Nanobody variants against a halobacterial winged helix-turn-helix protein

The target was a winged helix-turn-helix domain-containing protein from Halobacteria, possibly a single domain of the full protein.

Target sequence: MCTGAHRSPTADQPPSIDGSPPSVKLVYKTLEYEGPLTQKQLVEQTNLARPTVSNALSELERDGLVSERFYVQDARQRLYVLETDG

The site comprised two strands, the loop between them, and a neighbouring helix end with its adjoining loop. The binder was a 121-residue nanobody, and numbering ran sequentially along each chain, without an antibody scheme.

Starting sequence: DVQLVESGGGLVQPGGSLRLSCAASGFIDSDITLGWFRQAPGKEREFIGSIRMLSGTTFYAVSEKGRFTISRDNSKNTLYLQMNSLRPEDTAVYYCAALATIGGPTYVDYWGQGTLVTVSS

The two are predicted to dock like this:
Amino acid sequence: MCTGAHRSPTADQPPSIDGSPPSVKLVYKTLEYEGPLTQKQLVEQTNLARPTVSNALSELERDGLVSERFYVQDARQRLYVLETDG
Amino acid sequence: DVQLVESGGGLVQPGGSLRLSCAASGFIDSDITLGWFRQAPGKEREFIGSIRMLSGTTFYAVSEKGRFTISRDNSKNTLYLQMNSLRPEDTAVYYCAALATIGGPTYVDYWGQGTLVTVSS
Repeated sequence: MCTGAHRSPTADQPPSIDGSPPSVKLVYKTLEYEGPLTQKQLVEQTNLARPTVSNALSELERDGLVSERFYVQDARQRLYVLETDG
Repeated sequence: DVQLVESGGGLVQPGGSLRLSCAASGFIDSDITLGWFRQAPGKEREFIGSIRMLSGTTFYAVSEKGRFTISRDNSKNTLYLQMNSLRPEDTAVYYCAALATIGGPTYVDYWGQGTLVTVSS
């Protein structure tokens, strides 16, 4: 699969999440280290409450840092993926 | 930029055959996986099957009943869908897609624009 995602950090770093709530940071970092996950998997991996994960995903999507994608193996669920610039 | 361009759709009678093509360009990695989906009126998009472009290895959805064959011409970065014994329920917009797999889950990375297939008596 073409991944286009493998790249070194550049002088223009991704938007910082340092000012975000701890839950948003945790969801972001979990996706960064684990790769694409469903909301159910994020709840399991982070031990955050489901509404907390949902709110964090909404914030990250609004900021363009995360997107939902069509999950081929289980179309009933959405996968959440970190977006790269460009 | 990544582009996926479908072609070959049209009107066909029941029992007929049609071959769809998808020209892929702009991918950085040569080991890409491309797939076919369709969306019938009023329904959700449905996975048909996929192929690893480098190896030619195919994977078909569990619901696929053997009337459709996926193939590719790796020298042209082109994906094909051969559809035989077409039925009215095969009427749909057919989409080419690039699939990504990272650590297990497979998702659609890029969609084509779609090509309409109408099967009508």

All structures and binding effects described here were computed, not measured.

In the starting model, the binder's CDR3 loop made backbone hydrogen bonds with target Phe70 and Val72, while its side chains covered target Pro36, Arg69, Tyr71, Leu79 and Val81. Binder framework residues Phe37, Arg45 and Trp111 gathered around target Phe70, and binder Phe47 met target Val72. Each binder mutant was made from, and compared with, the best design so far, called the parent sequence.

The first mutant combined p.Asp31Ile in CDR1 with p.Gly104Asp in CDR3. Neither original residue had a steady contact with the target. Predicted binding suffered greatly, and no reliable pose emerged. The loop may have needed the flexibility of glycine, but the two mutations could not be judged separately.

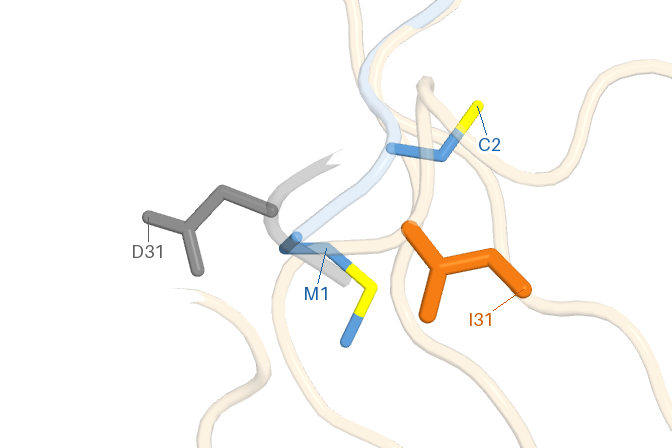
The p.Asp31Ile mutation is overlaid on the parent pose near target Met1 and Cys2, with the old side chain gray, the new one orange and target residues blue. In every panel, a dashed line is a polar contact in that particular model; the text goes by what most predictions agree on, which may be fewer bonds.

The next mutant carried p.Asp31Gly, p.Leu99Phe and p.Pro105Ala. Binder Asp31 had no steady partner, while in CDR3 Leu99 grazed target Val72 and Pro105 rested on target Pro36, Tyr71 and Leu79. The modelled interaction lost strength against the parent sequence, and the binder could not be placed with confidence. Alanine may have covered the proline's patch less well, although the other changes could have contributed.

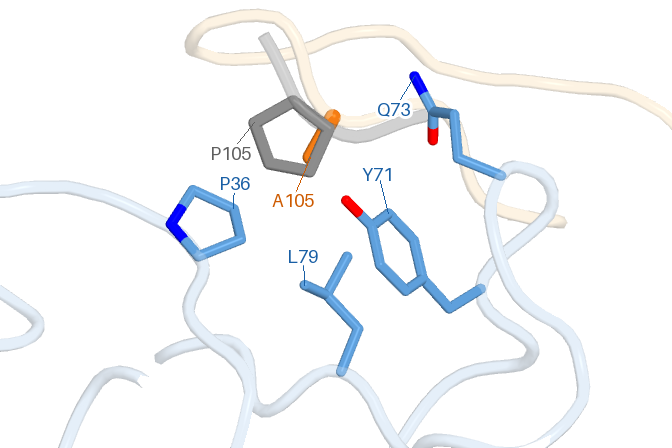
The p.Pro105Ala mutation is shown with target Pro36, Tyr71, Gln73 and Leu79.

Another mutant joined p.Ile28Thr in CDR1 to p.Ala100Gln and p.Gly103Arg in CDR3, all at positions without steady target contacts. This combination was predicted to strengthen the interaction, and it became the parent sequence. Binder Arg103 lay against target Glu34 and hydrogen bonded to the backbone of target Tyr33 and Glu34, while binder Thr28 and Gln100 stayed unengaged. Exposed carbonyls at a helix end suit a positive hydrogen bond donor, so arginine was the likeliest contributor, though it was not tested alone.

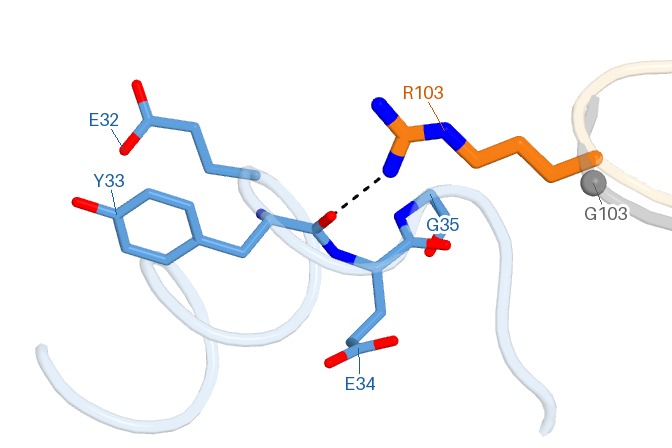
The p.Gly103Arg mutation is shown with target Glu32, Tyr33, Glu34 and Gly35.

The mutation p.Val108Asn replaced a CDR3 valine that leaned on target Phe70 and shared a backbone hydrogen bond with it. Following this change, the target was expected to be bound far worse than by the parent sequence. No dependable pose was found. Valine is nonpolar and favors an extended backbone, and asparagine probably gave up both advantages.

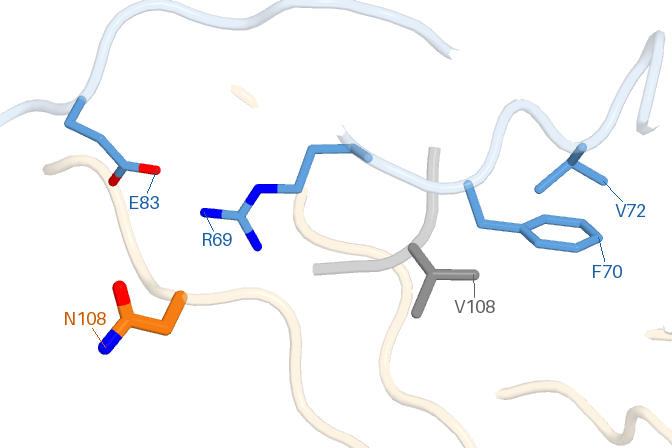
The p.Val108Asn mutation is overlaid on the parent pose with target Arg69, Phe70, Val72 and Glu83.

The mutation p.Thr106Tyr altered a CDR3 residue that packed against target Val72, paired with its backbone, and hydrogen bonded to target Gln73 through both backbone and side chain. Computed binding suffered. Tyrosine kept the backbone bonds and touched both residues, but the side-chain bond disappeared. Binder Arg103 also lost its bond to target Tyr33 and its packing against target Glu34. Threonine's short reach probably placed its hydroxyl better.

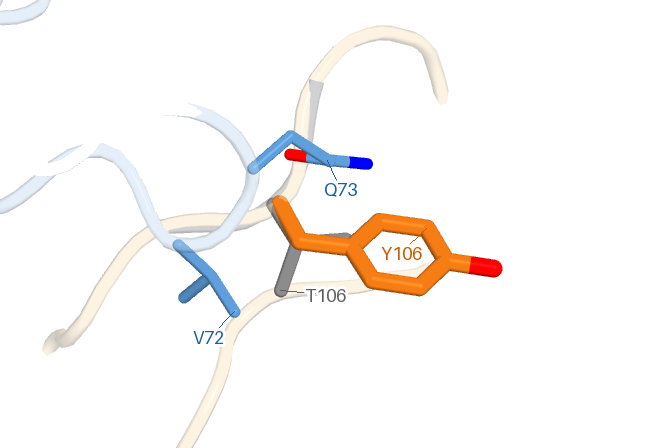
The p.Thr106Tyr mutation is shown with target Val72 and Gln73.

In CDR2, p.Leu54Ala shortened a side chain with no steady target contact. The modelled interaction kept about the strength of the parent sequence. Alanine found no partner either, as expected for a position away from the interface, and the mutation was not carried forward.

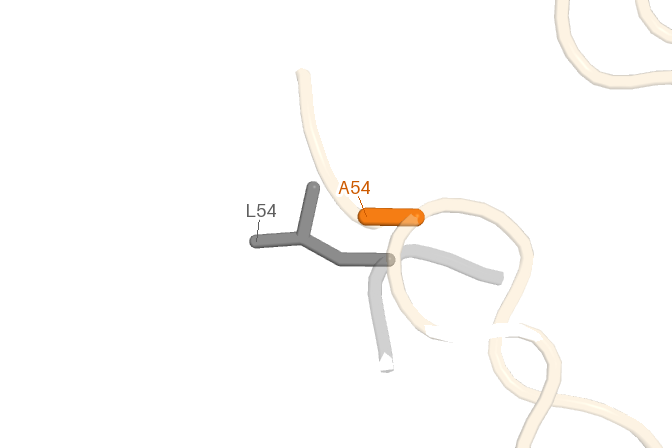
The p.Leu54Ala mutation is shown with no target residue close enough to draw.

Three CDR3 mutations came together in p.Ile102Leu, p.Gly104Ser and p.Tyr107Leu. Binder Ile102 had touched target Pro36, Gly104 had brushed target Gln73, and Tyr107 had covered target Pro36, Arg69, Leu79 and Val81. The set was predicted to weaken the interaction greatly and gave no trustworthy pose. Loss of the broad aromatic ring was a plausible cause, though not an isolated one.

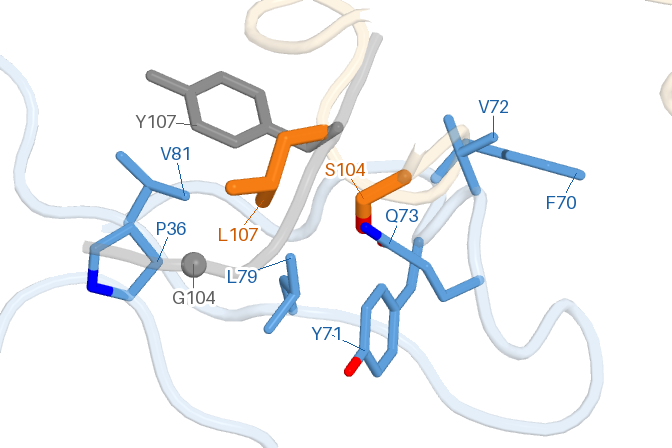
The p.Tyr107Leu and p.Gly104Ser mutations are overlaid on the parent pose with target Pro36, Phe70, Tyr71, Val72, Gln73, Leu79 and Val81.

The single mutation p.Leu99Asn replaced the leucine that grazed target Val72. Afterwards, the target was expected to be bound far worse than by the parent sequence, and the pose was uncertain. So slight a contact did not explain so large a loss. Leucine may instead have supported the shape of CDR3.

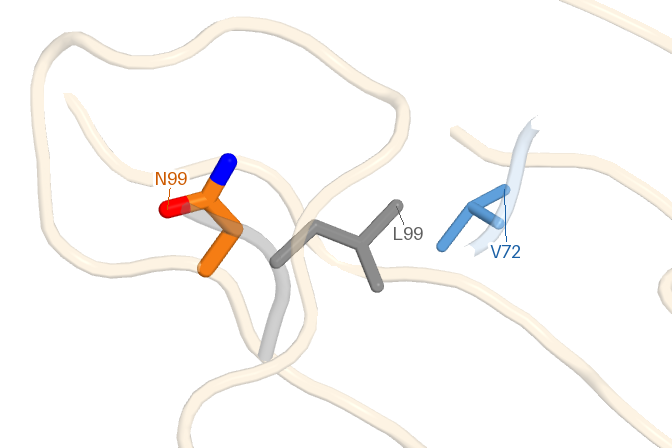
The p.Leu99Asn mutation is overlaid on the parent pose beside target Val72.

With p.Tyr107Lys, a flexible, charged chain replaced the ring lying on target Pro36, Arg69, Leu79 and Val81. Predicted binding suffered severely, with no reliable placement of the binder. Lysine probably covered this largely nonpolar patch poorly, and its charge may have been repelled by target Arg69.

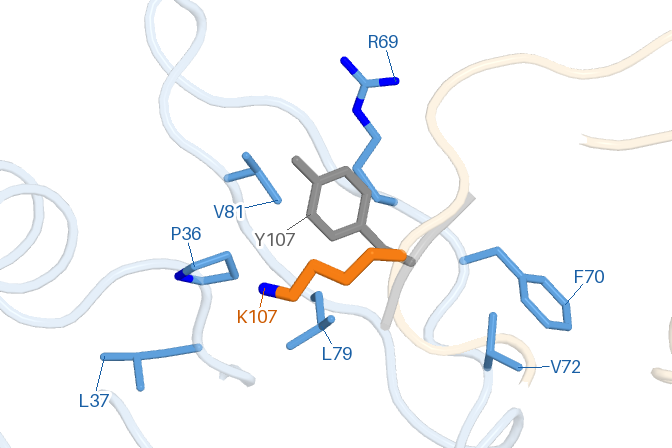
The p.Tyr107Lys mutation is overlaid on the parent pose with target Pro36, Leu37, Arg69, Phe70, Val72, Leu79 and Val81.

The pair p.Arg103Lys and p.Tyr107Phe changed that same ring and the arginine bonded to the backbone of target Tyr33 and Glu34. The modelled interaction gained strength over the parent sequence, and both mutations were carried forward. Binder Lys103 kept only the bond to target Tyr33, and Phe107 lay against target Arg69, Leu79 and Val81. These reduced contacts did not explain the gain. Shedding a hydroxyl may have made the ring easier to bury, but neither mutation was tested alone.

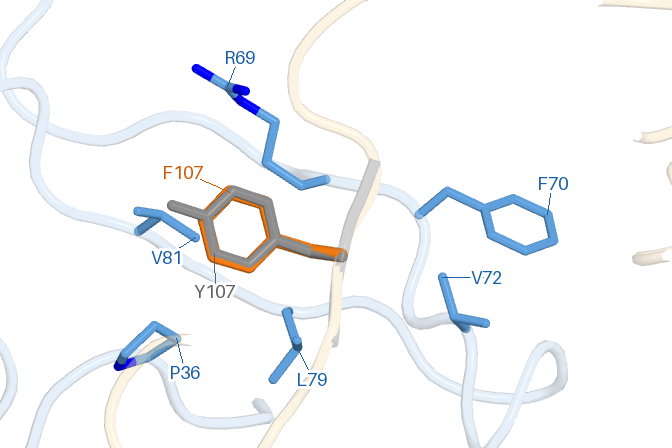
The p.Tyr107Phe mutation is shown with target Pro36, Arg69, Phe70, Val72, Leu79 and Val81.

Next came p.Leu99Ile, p.Lys103Ser and p.Pro105Thr. The leucine had skimmed target Val72, the lysine had bonded to target Tyr33, and the proline had sat on target Pro36, Tyr71 and Leu79. Together they were predicted to weaken the interaction. Binder Thr105 kept the proline's partners, but Ile99 had no steady contact and Ser103 only brushed target Glu34. Although binder Phe37 gained contact with target Val72, hydrogen bonds from the Thr106 side chain to target Gln73 and from the Asp109 backbone to target Arg69 vanished. The sparser bonding may have accounted for the decline.

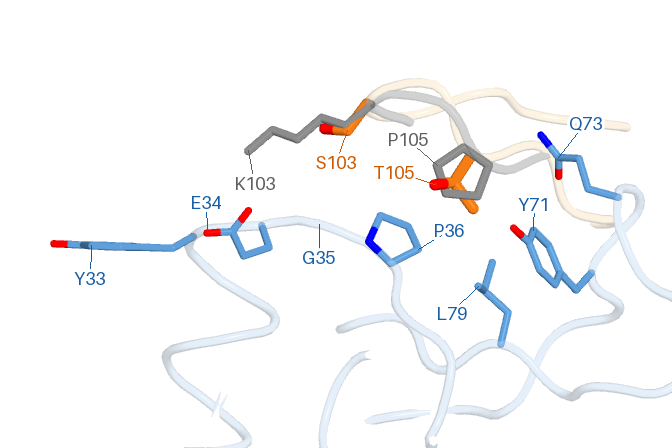
The p.Pro105Thr and p.Lys103Ser mutations are shown with target Tyr33, Glu34, Gly35, Pro36, Tyr71, Gln73 and Leu79.

The mutations p.Ile102Leu, p.Pro105Ile and p.Val108Asn changed that proline again, along with the isoleucine on target Pro36 and the valine paired with target Phe70. Following them, the target was expected to be bound far worse than by the parent sequence. Binder Leu102 still met target Pro36, while Ile105 kept only target Tyr71 and Leu79. Binder Asn108 touched and hydrogen bonded to target Arg69 and Phe70, but the backbone pairing was gone, as was the Asp109 backbone bond to target Arg69. The new bonds apparently could not replace that pairing.

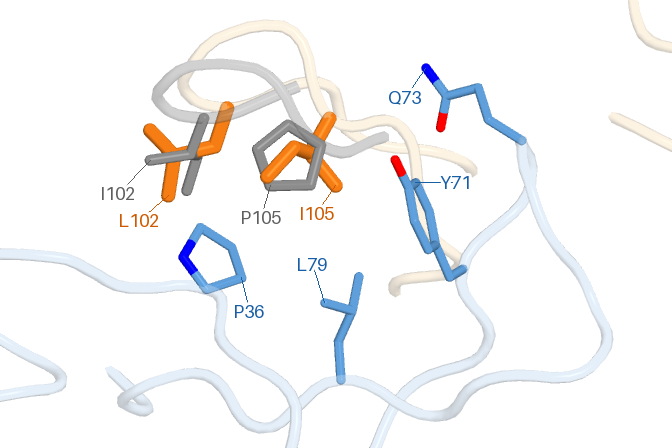
The p.Pro105Ile and p.Ile102Leu mutations are shown with target Pro36, Tyr71, Gln73 and Leu79.

Another mutant carried p.Leu99Tyr, p.Phe107Trp and p.Val108Glu. The old residues had respectively grazed target Val72, covered target Arg69, Leu79 and Val81, and paired with target Phe70. Computed binding suffered heavily, and no convincing pose remained. Crowding by the larger rings and a charge beside target Phe70 were both possible causes.

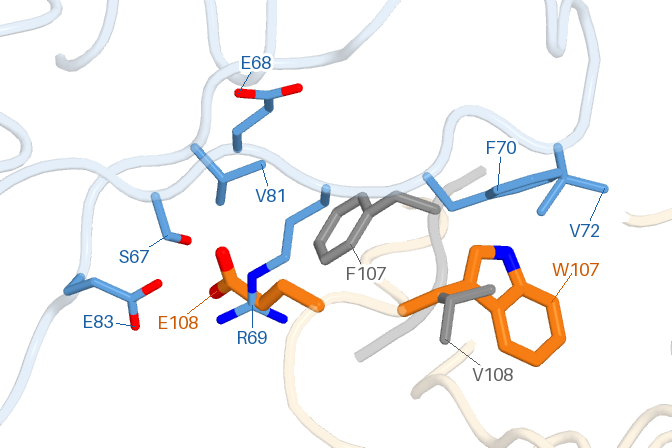
The p.Phe107Trp and p.Val108Glu mutations are overlaid on the parent pose with target Ser67, Glu68, Arg69, Phe70, Val72, Val81 and Glu83.

The pair p.Lys103Tyr and p.Phe107Trp replaced the same phenylalanine and the lysine bonded to target Tyr33. The modelled interaction lost much strength against the parent sequence. Binder Trp107 covered target Pro36, Arg69, Leu79 and Val81, but Tyr103 found no steady partner. Binder Ile102 left target Pro36, and Asp109 lost a salt bridge with target Arg69. Tryptophan may have displaced its neighbours, though losing lysine could have mattered as much.

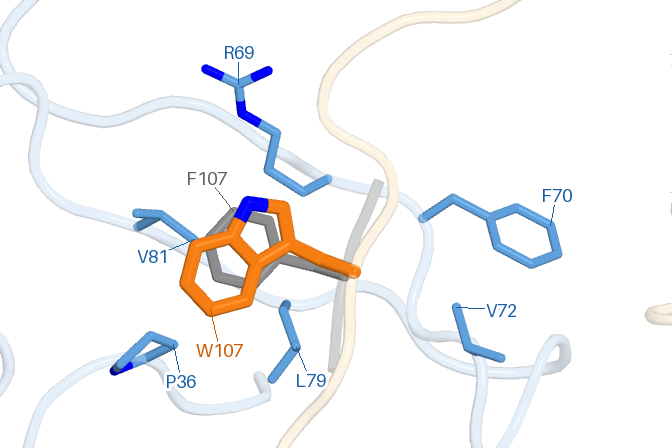
The p.Phe107Trp mutation is shown with target Pro36, Arg69, Phe70, Val72, Leu79 and Val81.

On its own, p.Pro105Arg replaced the proline resting on target Pro36, Tyr71 and Leu79. It was predicted to strengthen the interaction and entered the parent sequence. Arginine kept those partners and added a hydrogen bond to the backbone of target Pro36. Its long aliphatic stem probably preserved the packing while its tip reached a carbonyl that proline could not bond to.

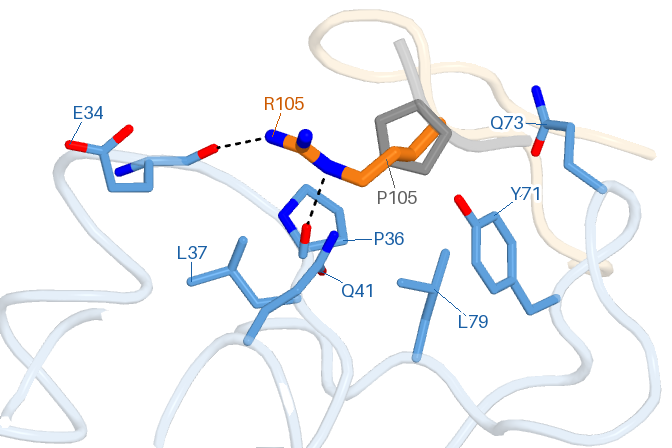
The p.Pro105Arg mutation is shown with target Glu34, Pro36, Leu37, Gln41, Tyr71, Gln73 and Leu79.

The set p.Leu99Val, p.Lys103His and p.Phe107Asn altered the light contact with target Val72, the bond to target Tyr33, and the ring that now covered target Pro36 as well as Arg69, Leu79 and Val81. With these changes, the target was expected to be bound far worse than by the parent sequence. The pose was unresolved. A small polar amide was probably a poor substitute for the ring, although its share of the loss was unknown.

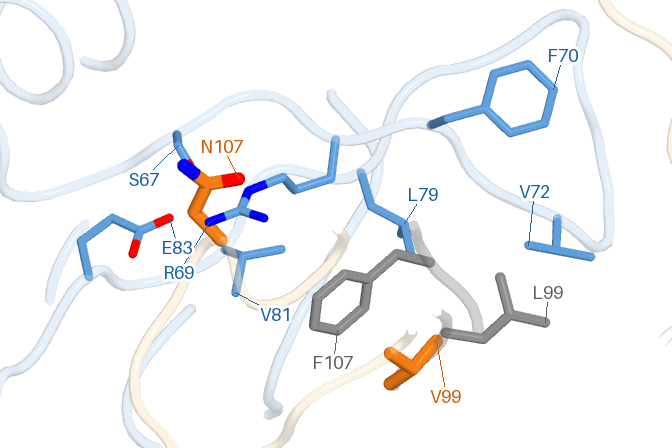
The p.Phe107Asn and p.Leu99Val mutations are overlaid on the parent pose with target Ser67, Arg69, Phe70, Val72, Leu79, Val81 and Glu83.

The mutations p.Ile102Val, p.Gly104Pro and p.Phe107Ile changed that ring, the isoleucine on target Pro36, and a glycine whose backbone now bonded to target Gln73. Predicted binding suffered greatly, and the binder had no dependable placement. Proline may have distorted the loop while the two smaller side chains loosened its packing.

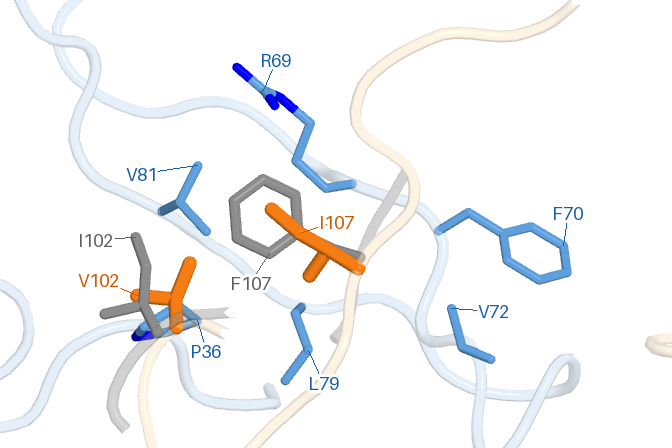
The p.Phe107Ile and p.Ile102Val mutations are shown with target Pro36, Arg69, Phe70, Val72, Leu79 and Val81.

The mutation p.Val108Leu lengthened the residue that lay against target Phe70 and paired with its backbone. The modelled interaction lost strength against the parent sequence. Leucine kept both contacts, but binder Phe107 left target Pro36, Asp109 lost its backbone bond to target Arg69, and Trp111 left target Phe70. The extra bulk probably pushed these neighbours out of place.

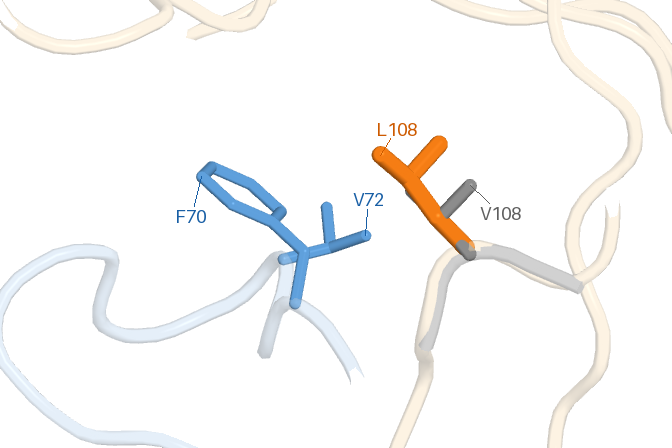
The p.Val108Leu mutation is shown with target Phe70 and Val72.

The best design overall carried p.Ile28Thr, p.Ala100Gln, p.Gly103Lys, p.Pro105Arg and p.Tyr107Phe. It was predicted to bind far better than the starting sequence, with moderate confidence in the modelled interface.

Final sequence: DVQLVESGGGLVQPGGSLRLSCAASGFTDSDITLGWFRQAPGKEREFIGSIRMLSGTTFYAVSEKGRFTISRDNSKNTLYLQMNSLRPEDTAVYYCAALQTIKGRTFVDYWGQGTLVTVSS

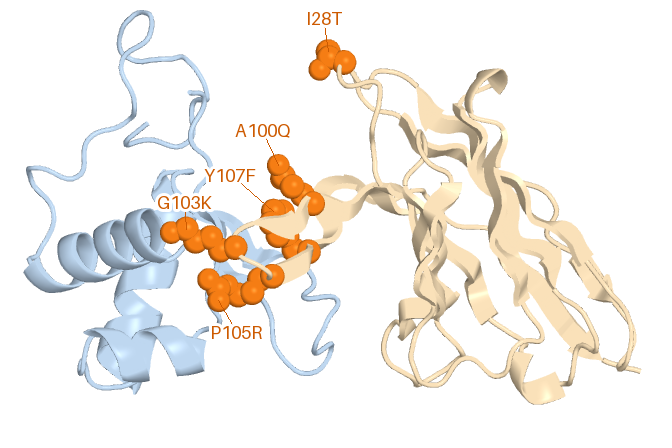
The final complex is shown with the target pale blue, the binder pale orange and the side chains that differ from the start as orange spheres.

The predictions favored a binder whose CDR3 paired with the backbone of target Phe70 and Val72, with framework Phe37, Arg45, Phe47 and Trp111 packed around those two residues. The pairing suited compact, beta-branched residues: binder Thr106, which also bonded to target Gln73, and Val108. Between them, binder position 107 favored phenylalanine or tyrosine over target Pro36, Arg69, Leu79 and Val81. Arginine was favored at binder position 105, and the improved designs had lysine or arginine at 103 reaching the target's helix end. Binder Ile102 on target Pro36 and binder Asp109 opposite target Arg69 completed the arrangement.

Single mutations argued against tyrosine at binder position 106, lysine at 107, asparagine or leucine at 108, and asparagine at 99, despite the slight contact there. Evidence from combinations alone also favored keeping binder Ile102 and Gly104, and avoiding tryptophan, asparagine or aliphatic side chains at 107.